How can one small helical protein suit exposed aromatic rings, polar loops and charges of both signs at once? This site on an HTH gntR-type domain-containing protein from Paenibacillaceae poses that problem to a 72-residue minibinder, which has to cover greasy surfaces while finding partners for the polar groups it shields from water.

Target sequence: MSNLKNVSRNNPVPLYFQVSQIIENEVKAGTFKPGDLFSTEEELQQRFNVSRSTIRKAIDDLKQRGWLIQQVGKGTFVGSYHLSKTKSHLLSLTEELREKGIEPGTKYIHVTTESPSKEVAEQLHYDKEVHVIKRVRTADGVPFVYITQYLPGFFQVKDEEVGESVYKFLERTNGLHLDESIHVVGAAPADKEVAEALQVKEGDPVVTFTRTTFDQNGRTVIYEKGFGKAGVYEYRLKVTR

Starting binder sequence: SERMSLEDIAKVASYQLYKFENEKGLSALGKVQASDLSEDEKIEEVVAILKEAFAEEGQDEEFEKLKAYLGV

Predicted complex (target, then binder):
Amino acid sequence: MSNLKNVSRNNPVPLYFQVSQIIENEVKAGTFKPGDLFSTEEELQQRFNVSRSTIRKAIDDLKQRGWLIQQVGKGTFVGSYHLSKTKSHLLSLTEELREKGIEPGTKYIHVTTESPSKEVAEQLHYDKEVHVIKRVRTADGVPFVYITQYLPGFFQVKDEEVGESVYKFLERTNGLHLDESIHVVGAAPADKEVAEALQVKEGDPVVTFTRTTFDQNGRTVIYEKGFGKAGVYEYRLKVTR
Amino acid sequence: SERMSLEDIAKVASYQLYKFENEKGLSALGKVQASDLSEDEKIEEVVAILKEAFAEEGQDEEFEKLKAYLGV
């Protein structure tokens, strides 16, 4: 307790980044055990002597990267992210379809550059122009996934390289290792845009997902939002006990 | 002051290079991290990448503050 790290001022590293890094290192060192109830915002403000907005930004970063987990009605807990970190296999939809004898395809890819929404800027920790890549994937010619991918606009992503995999492009050209991601899966009724893209009726149930992909330094590089056609899109995990 | 680990230095370096939108620096950082260099040699290379990036931004004074923060 008497040797707890604190923030250092008079340097170009933002306080929220310093707080996030300090807490991450304390979790890795075993100061907090996975499953422990984590400190409140007020306790952290007192500890670090920083603003509430700084603490919230640090906590949001730690939650986004899986170091902290919010349980509704129970509070914020230390995550188990560091306990069993295996190389993530970002399973290709292509590989899964071919294993089932289904021919994968792409109906279209649409690429733009735009200022991000508040949600996208917060998820990427990046508020300048972003690349926006929309694609509709097909299974035997039938649309089954509608995905929008966002990444910082300063990456020199070429249209022809988007068609195969922006992941492979970034890894090849930028020395990134995009091995880890956090997926959030849910369900919702299709709105008009989603219904048109997936060739379903407005209001039909669809699988929803977001995917946040990190590089080897814990930086969020790609944020994705997608919709899967019910009964066709399968989200599969290989889990080992 | 106490020097940060390579892991922590690389995280700070990545943050700064993203802030500068320095794709060349990010590529160099990734190559250093994947290399067979020793930890000390990797730290030297990462610091060199940061020095160049800060110089390109006209921020040599801020680089010196960063060095002090990293303990290098």

All structures and outcomes here are computed, and no affinity has been measured.

## Round 1: Ala34Arg

What does Ala34Arg, in the binder's second helix, do to the starting design?

Prediction: The variant is a better predicted binder and becomes the running best. Alanine only grazes the target's His177. Arginine lies against that histidine and hydrogen-bonds both to it and to the backbone of the target's Gly175. Its length and hydrogen-bond donors probably let it engage a loop that a methyl group can hardly reach.

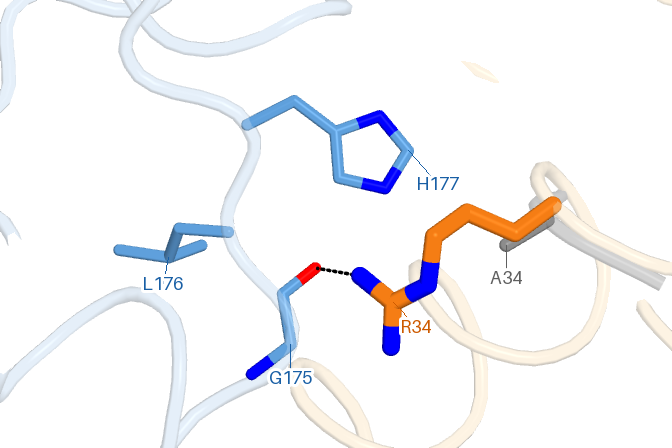
Ala34Arg beside target Gly175, Leu176 and His177, with the old side chain in gray, the new one in orange and target residues in blue. Each close-up shows one of several predicted models, with close polar atoms joined by dashes; the text follows the consensus of the predictions, so the two can differ.

## Round 2: Asp8Asn

Does removing a charge from the first helix with Asp8Asn matter?

Prediction: Predicted affinity is about the same, so Asp8 stays. Either residue rests against the target's Gln21, makes a backbone hydrogen bond with it and bonds to the target's Asn25, which suggests that the charge is dispensable. Asparagine adds a hydrogen bond to the target's Asn3, and other contacts appear near the target's amino terminus, without evident benefit.

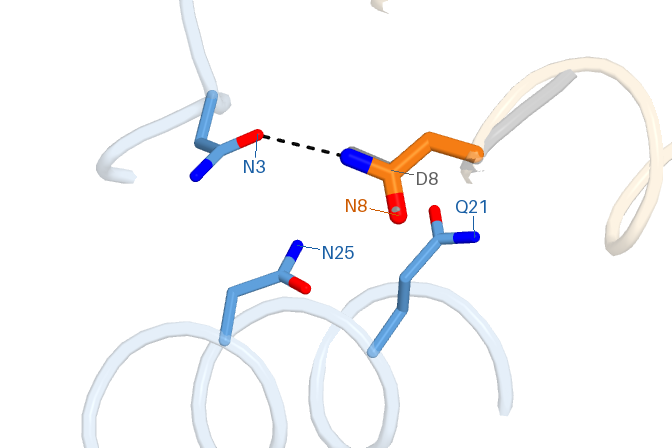
Asp8Asn with target Asn3, Gln21 and Asn25.

## Round 3: Ser27Ala

What follows when Ser27Ala takes a hydroxyl off the second helix?

Prediction: There is no clear shift in predicted affinity, and the running best stands. Both side chains touch the target's Asn174, and with alanine the two backbones also form a hydrogen bond. The hydroxyl appears to contribute little.

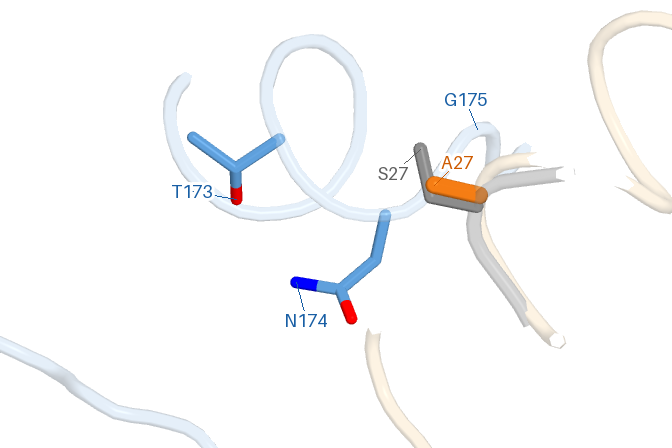
Ser27Ala near target Thr173, Asn174 and Gly175.

## Round 4: Glu23Ala, Leu26Ile and Ser27Ala

How does the second helix respond to Glu23Ala, Leu26Ile and Ser27Ala together?

Prediction: Predicted affinity is higher, and all three changes are carried forward. Glu23 hydrogen-bonds to the target's Asn174 and the backbone of its Gln156, whereas alanine just brushes the target's Phe154 and Asn174. Binder position 26 stays against Phe154, and position 27 against Asn174.

These contacts do not readily explain the gain. Perhaps stripping water from glutamate costs more than its bonds repay, or isoleucine fits more snugly. Ser27Ala is neutral alone, and neither of the other changes is isolated, so the credit belongs to the set.

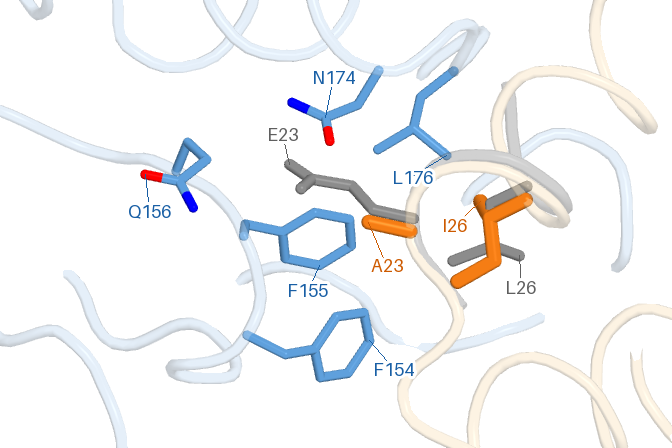
Glu23Ala and Leu26Ile among target Phe154, Phe155, Gln156, Asn174 and Leu176.

## Round 5: Asp8Asn

What does Asp8Asn do now that the second helix differs?

Prediction: Again predicted affinity is essentially unchanged, and aspartate is kept. Asparagine reproduces the contacts with the target's Gln21 and Asn25. These neutral amides can pair with either a carboxylate or another amide, which may explain the tolerance.

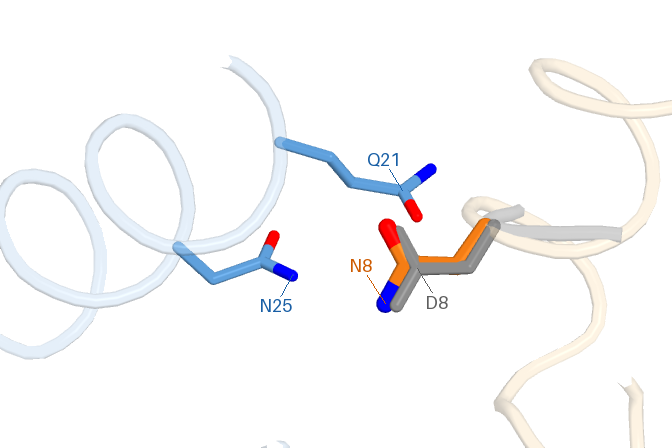
Asp8Asn next to target Gln21 and Asn25.

## Round 6: Ser14Gln, Glu21Gly and Glu62Leu

What comes of combining Ser14Gln in the first helix, Glu21Gly in the following loop and Glu62Leu in the fourth helix?

Prediction: This is a poorer predicted binder than the running best, and it is set aside. Gln14 keeps serine's contact with the target's Asn217, reaches its Arg219 and hydrogen-bonds to its Asp215. Position 62 hardly meets the target's Pro12 in either form.

Glycine, however, gives up Glu21's salt bridge to the target's Lys128, its hydrogen bond to the target's Tyr126 and nearly all its packing, and it may loosen the loop. That loss is a plausible cause, though this round cannot separate the changes.

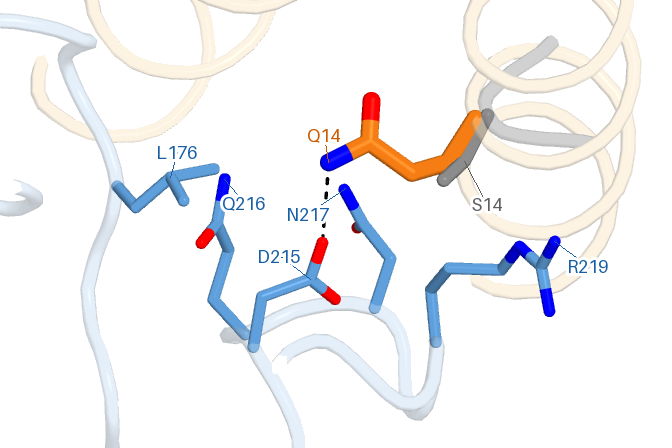
Ser14Gln with target Leu176, Asp215, Gln216, Asn217 and Arg219.

## Round 7: Asp8His, Leu29Asn and Gly30Ser

How does the design fare with Asp8His in the first helix plus Leu29Asn and Gly30Ser in the second?

Prediction: Predicted affinity is far lower, and none of the changes is kept. Histidine still touches the target's Gln21 but loses the hydrogen bonds to it and to the target's Asn25. Asn29 bonds to the target's Asn217, which leucine only skims. Ser30 finds no lasting partner, where glycine lightly touches the target's Gly175 and Gln216.

Elsewhere, binder Gln33 loses its hydrogen bonds to target Gln216 and Asn217, and binder Tyr18 its bond to target Asp215. Disrupted polar pairing in several places may account for the large drop, but no single change can be blamed.

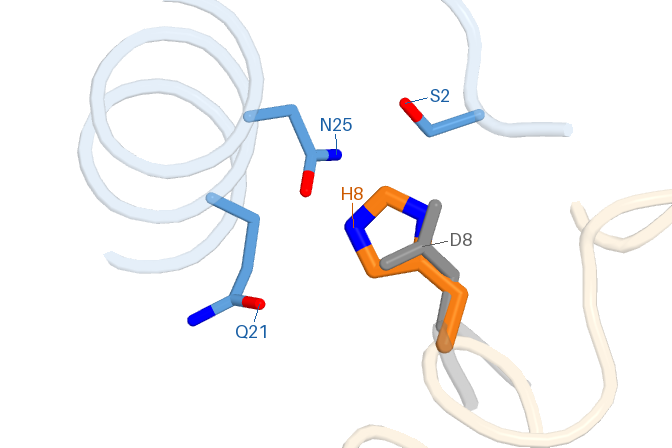
Asp8His near target Ser2, Gln21 and Asn25.

## Round 8: Glu21Phe

What happens when Glu21Phe puts an aromatic ring in the binder's loop?

Prediction: The result is a poorer predicted binder, so Glu21 remains. Phenylalanine lies against the same target residues, Tyr126, Lys128 and Phe154, but forms neither the hydrogen bond nor the salt bridge. Covering this surface apparently does not make up for leaving its polar groups unpaired.

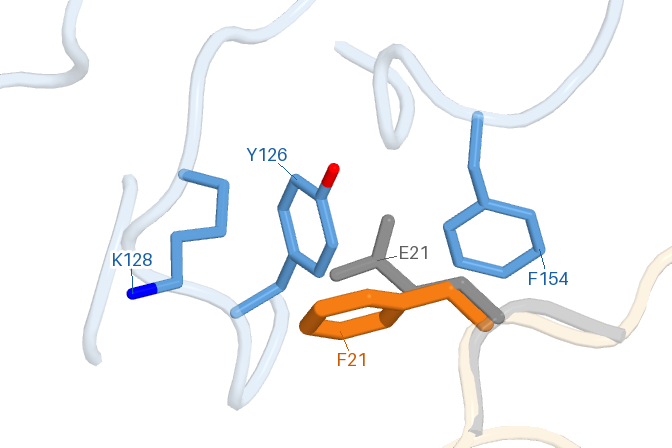
Glu21Phe beside target Tyr126, Lys128 and Phe154.

## Round 9: Tyr18Trp

Does the larger ring of Tyr18Trp, in the first helix, make a difference?

Prediction: Predicted affinity holds about level, and tyrosine stays. Tyr18 sits against the target's Phe154, Phe155 and Arg219 and hydrogen-bonds to its Asp215. Tryptophan keeps that packing and spreads to the target's Pro152 and Val221, but drops the bond. The gain and loss may roughly cancel.

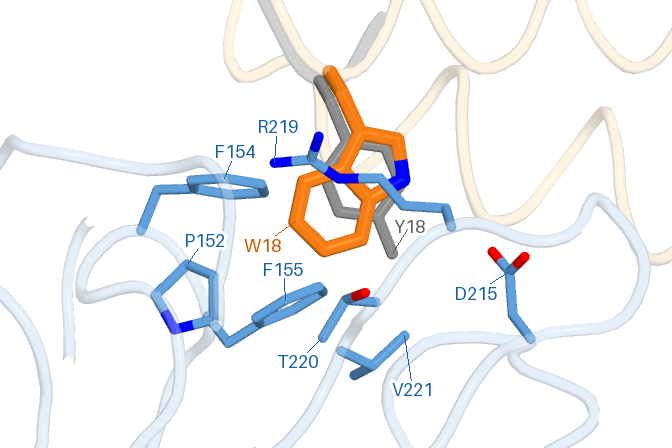
Tyr18Trp among target Pro152, Phe154, Phe155, Asp215, Arg219 and Val221.

## Round 10: Glu21Asp

What if Glu21Asp shortens the loop's side chain while keeping its charge?

Prediction: Predicted affinity is lower, and the change is dropped. Aspartate retains the salt bridge to the target's Lys128 and the hydrogen bond to its Tyr126, but no longer rests against that tyrosine. Together with the phenylalanine result, this suggests that the position needs glutamate's reach as well as its carboxylate.

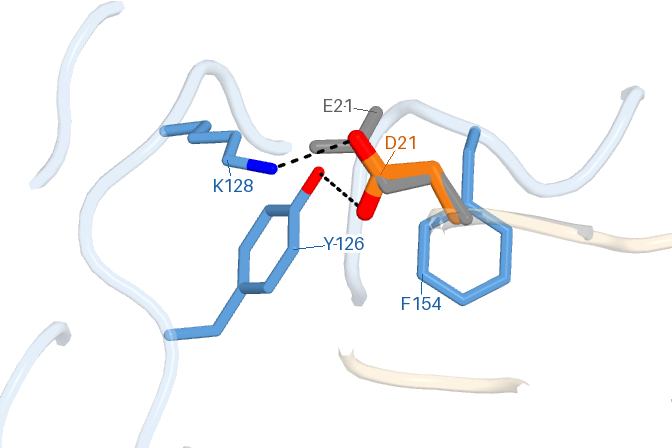
Glu21Asp beside target Tyr126, Lys128 and Phe154.

## Round 11: Ala23Phe

What is the effect of adding bulk to the second helix with Ala23Phe?

Prediction: Phenylalanine makes a poorer predicted binder, and Ala23 is retained. The ring settles on the target's Gln156, replacing alanine's light contact with the target's Phe154 and Asn174. The contacts give no firm reason, though a large nonpolar group may be ill suited to this polar neighbor.

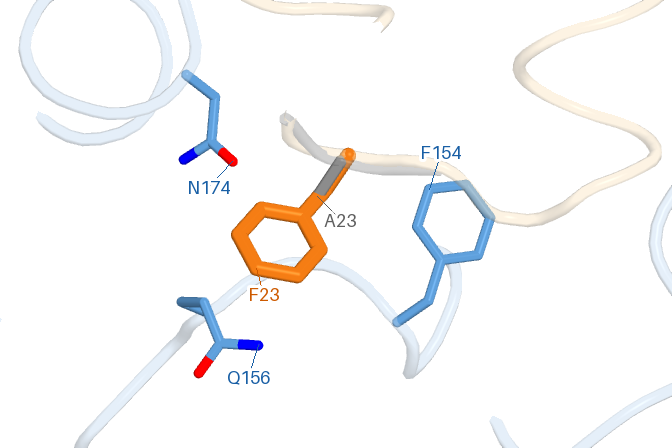
Ala23Phe with target Phe154, Gln156 and Asn174.

## Round 12: Tyr69Phe

How much does it matter when Tyr69Phe removes a hydroxyl from the fourth helix?

Prediction: The two are comparable predicted binders, and the running best keeps tyrosine. Both rings contact the target's Ser8, Asn11, Val13 and Gln18, and phenylalanine also meets its Met1 and Leu4. Binder Asp8 meanwhile trades target Gln21 for target Met1 and Ser2. The ring seems to serve equally well without its hydroxyl.

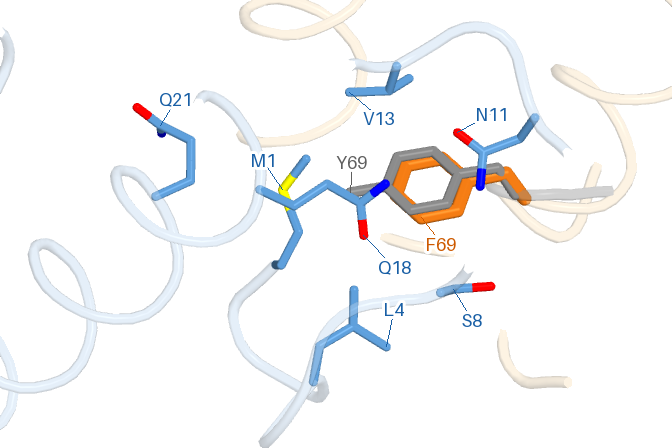
Tyr69Phe among target Met1, Leu4, Ser8, Asn11, Val13 and Gln18.

## Round 13: Tyr15Asn

What follows when Tyr15Asn exchanges a ring in the first helix for a small amide?

Prediction: Little happens to predicted affinity, and Tyr15 stays. Tyrosine covers the target's Pro14 and Phe17, while asparagine touches only Phe17. The proline contact therefore seems expendable.

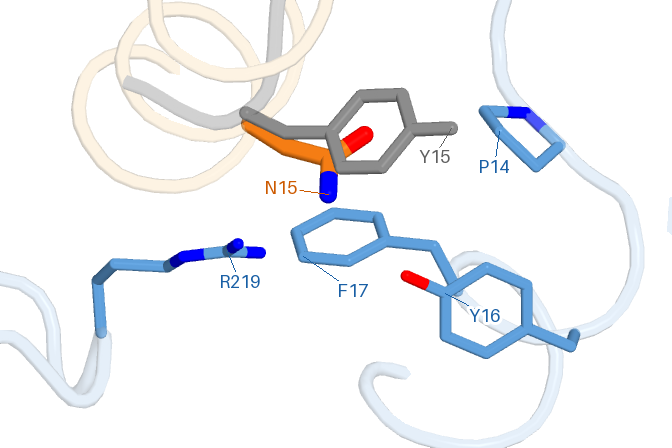
Tyr15Asn near target Pro14, Tyr16, Phe17 and Arg219.

## Round 14: Gly30Thr

How does the design respond when Gly30Thr adds a branched side chain to the second helix?

Prediction: Predicted affinity is higher, making this the running best. Glycine scarcely reaches the target's Gly175 and Gln216, whereas threonine hydrogen-bonds to Gln216 and leans on the target's His177. Nearby, binder Ala23, Ile26 and Ala27 gain packing against target Phe154, Phe155 and Gly175, respectively, although binder Tyr18 loses its bond to target Asp215.

Threonine probably fills a gap, offering both a hydroxyl and a methyl group. Serine makes no stable contact here in round 7, but the accompanying changes prevent a clean comparison.

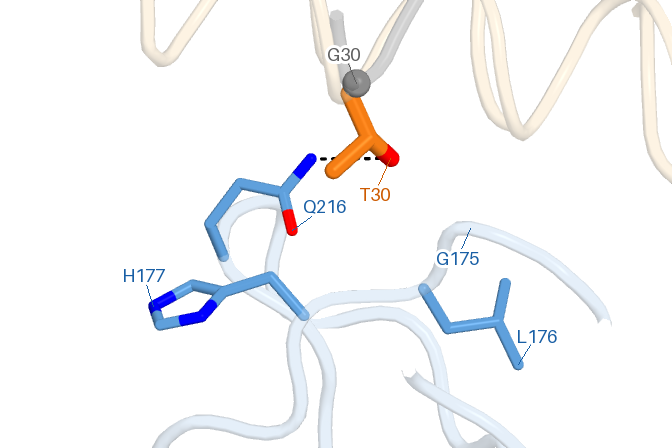
Gly30Thr with target Gly175, Leu176, His177 and Gln216.

## Round 15: Glu7Ala

What does Glu7Ala, which removes an acid from the first helix, do?

Prediction: Predicted affinity is much the same, and Glu7 is kept. Its salt bridge to the target's Lys28 disappears and alanine makes no lasting contact, while binder Asp8 gains a hydrogen bond to target Gln21. That bond may compensate, or the bridge may be worth little in competition with water.

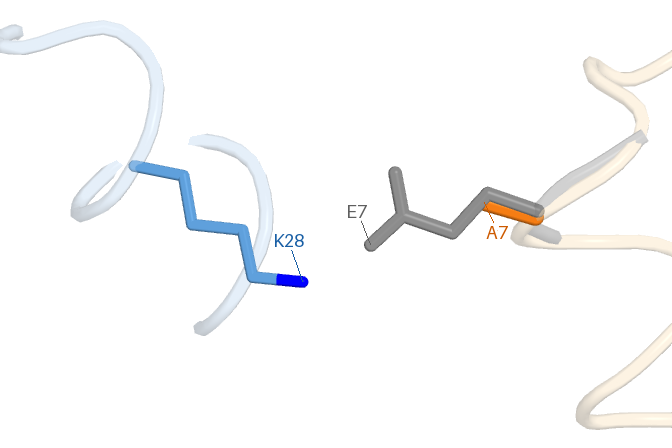
Glu7Ala beside target Lys28.

## What this target wants

The best design overall comes from round 14 and carries Glu23Ala, Leu26Ile, Ser27Ala, Gly30Thr and Ala34Arg. It is a far better predicted binder than the starting design, and its interface is modelled with confidence.

Final binder sequence: SERMSLEDIAKVASYQLYKFENAKGIAALTKVQRSDLSEDEKIEEVVAILKEAFAEEGQDEEFEKLKAYLGV

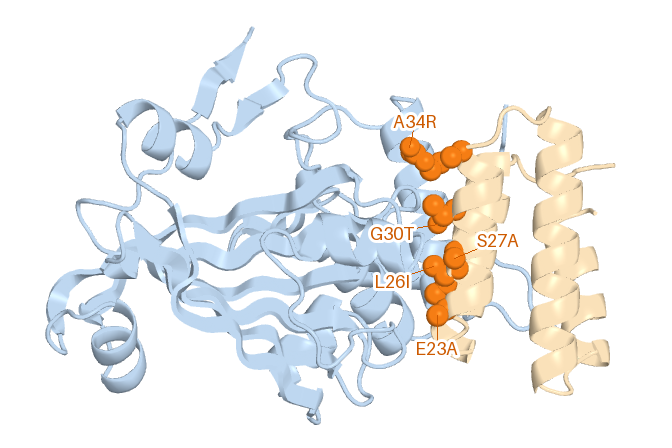
The final complex, with the target in pale blue, the binder in pale orange and side chains that differ from the start as orange spheres.

Every retained change lies in the second helix. There the predictions favor side chains that both pack and hydrogen-bond against the target's loops: binder Thr30 and Arg34 around target His177, and binder Gln33 at target Gln216 and Asn217. They also favor the nonpolar set of binder Ala23, Ile26 and Ala27 beside target Phe154, Phe155 and Gly175. In the binder's loop, glutamate is preferred at position 21, where it reaches target Tyr126 and Lys128.

Elsewhere the predictions allow more freedom. Binder position 18 accepts tyrosine or tryptophan, position 69 tyrosine or phenylalanine, and position 8 aspartate or asparagine, while the acid at 7 and the ring at 15 are each dispensable. They disfavor a shorter acid or phenylalanine at 21, phenylalanine at 23, and combinations that strip hydrogen bonds from binder positions 8 and 33.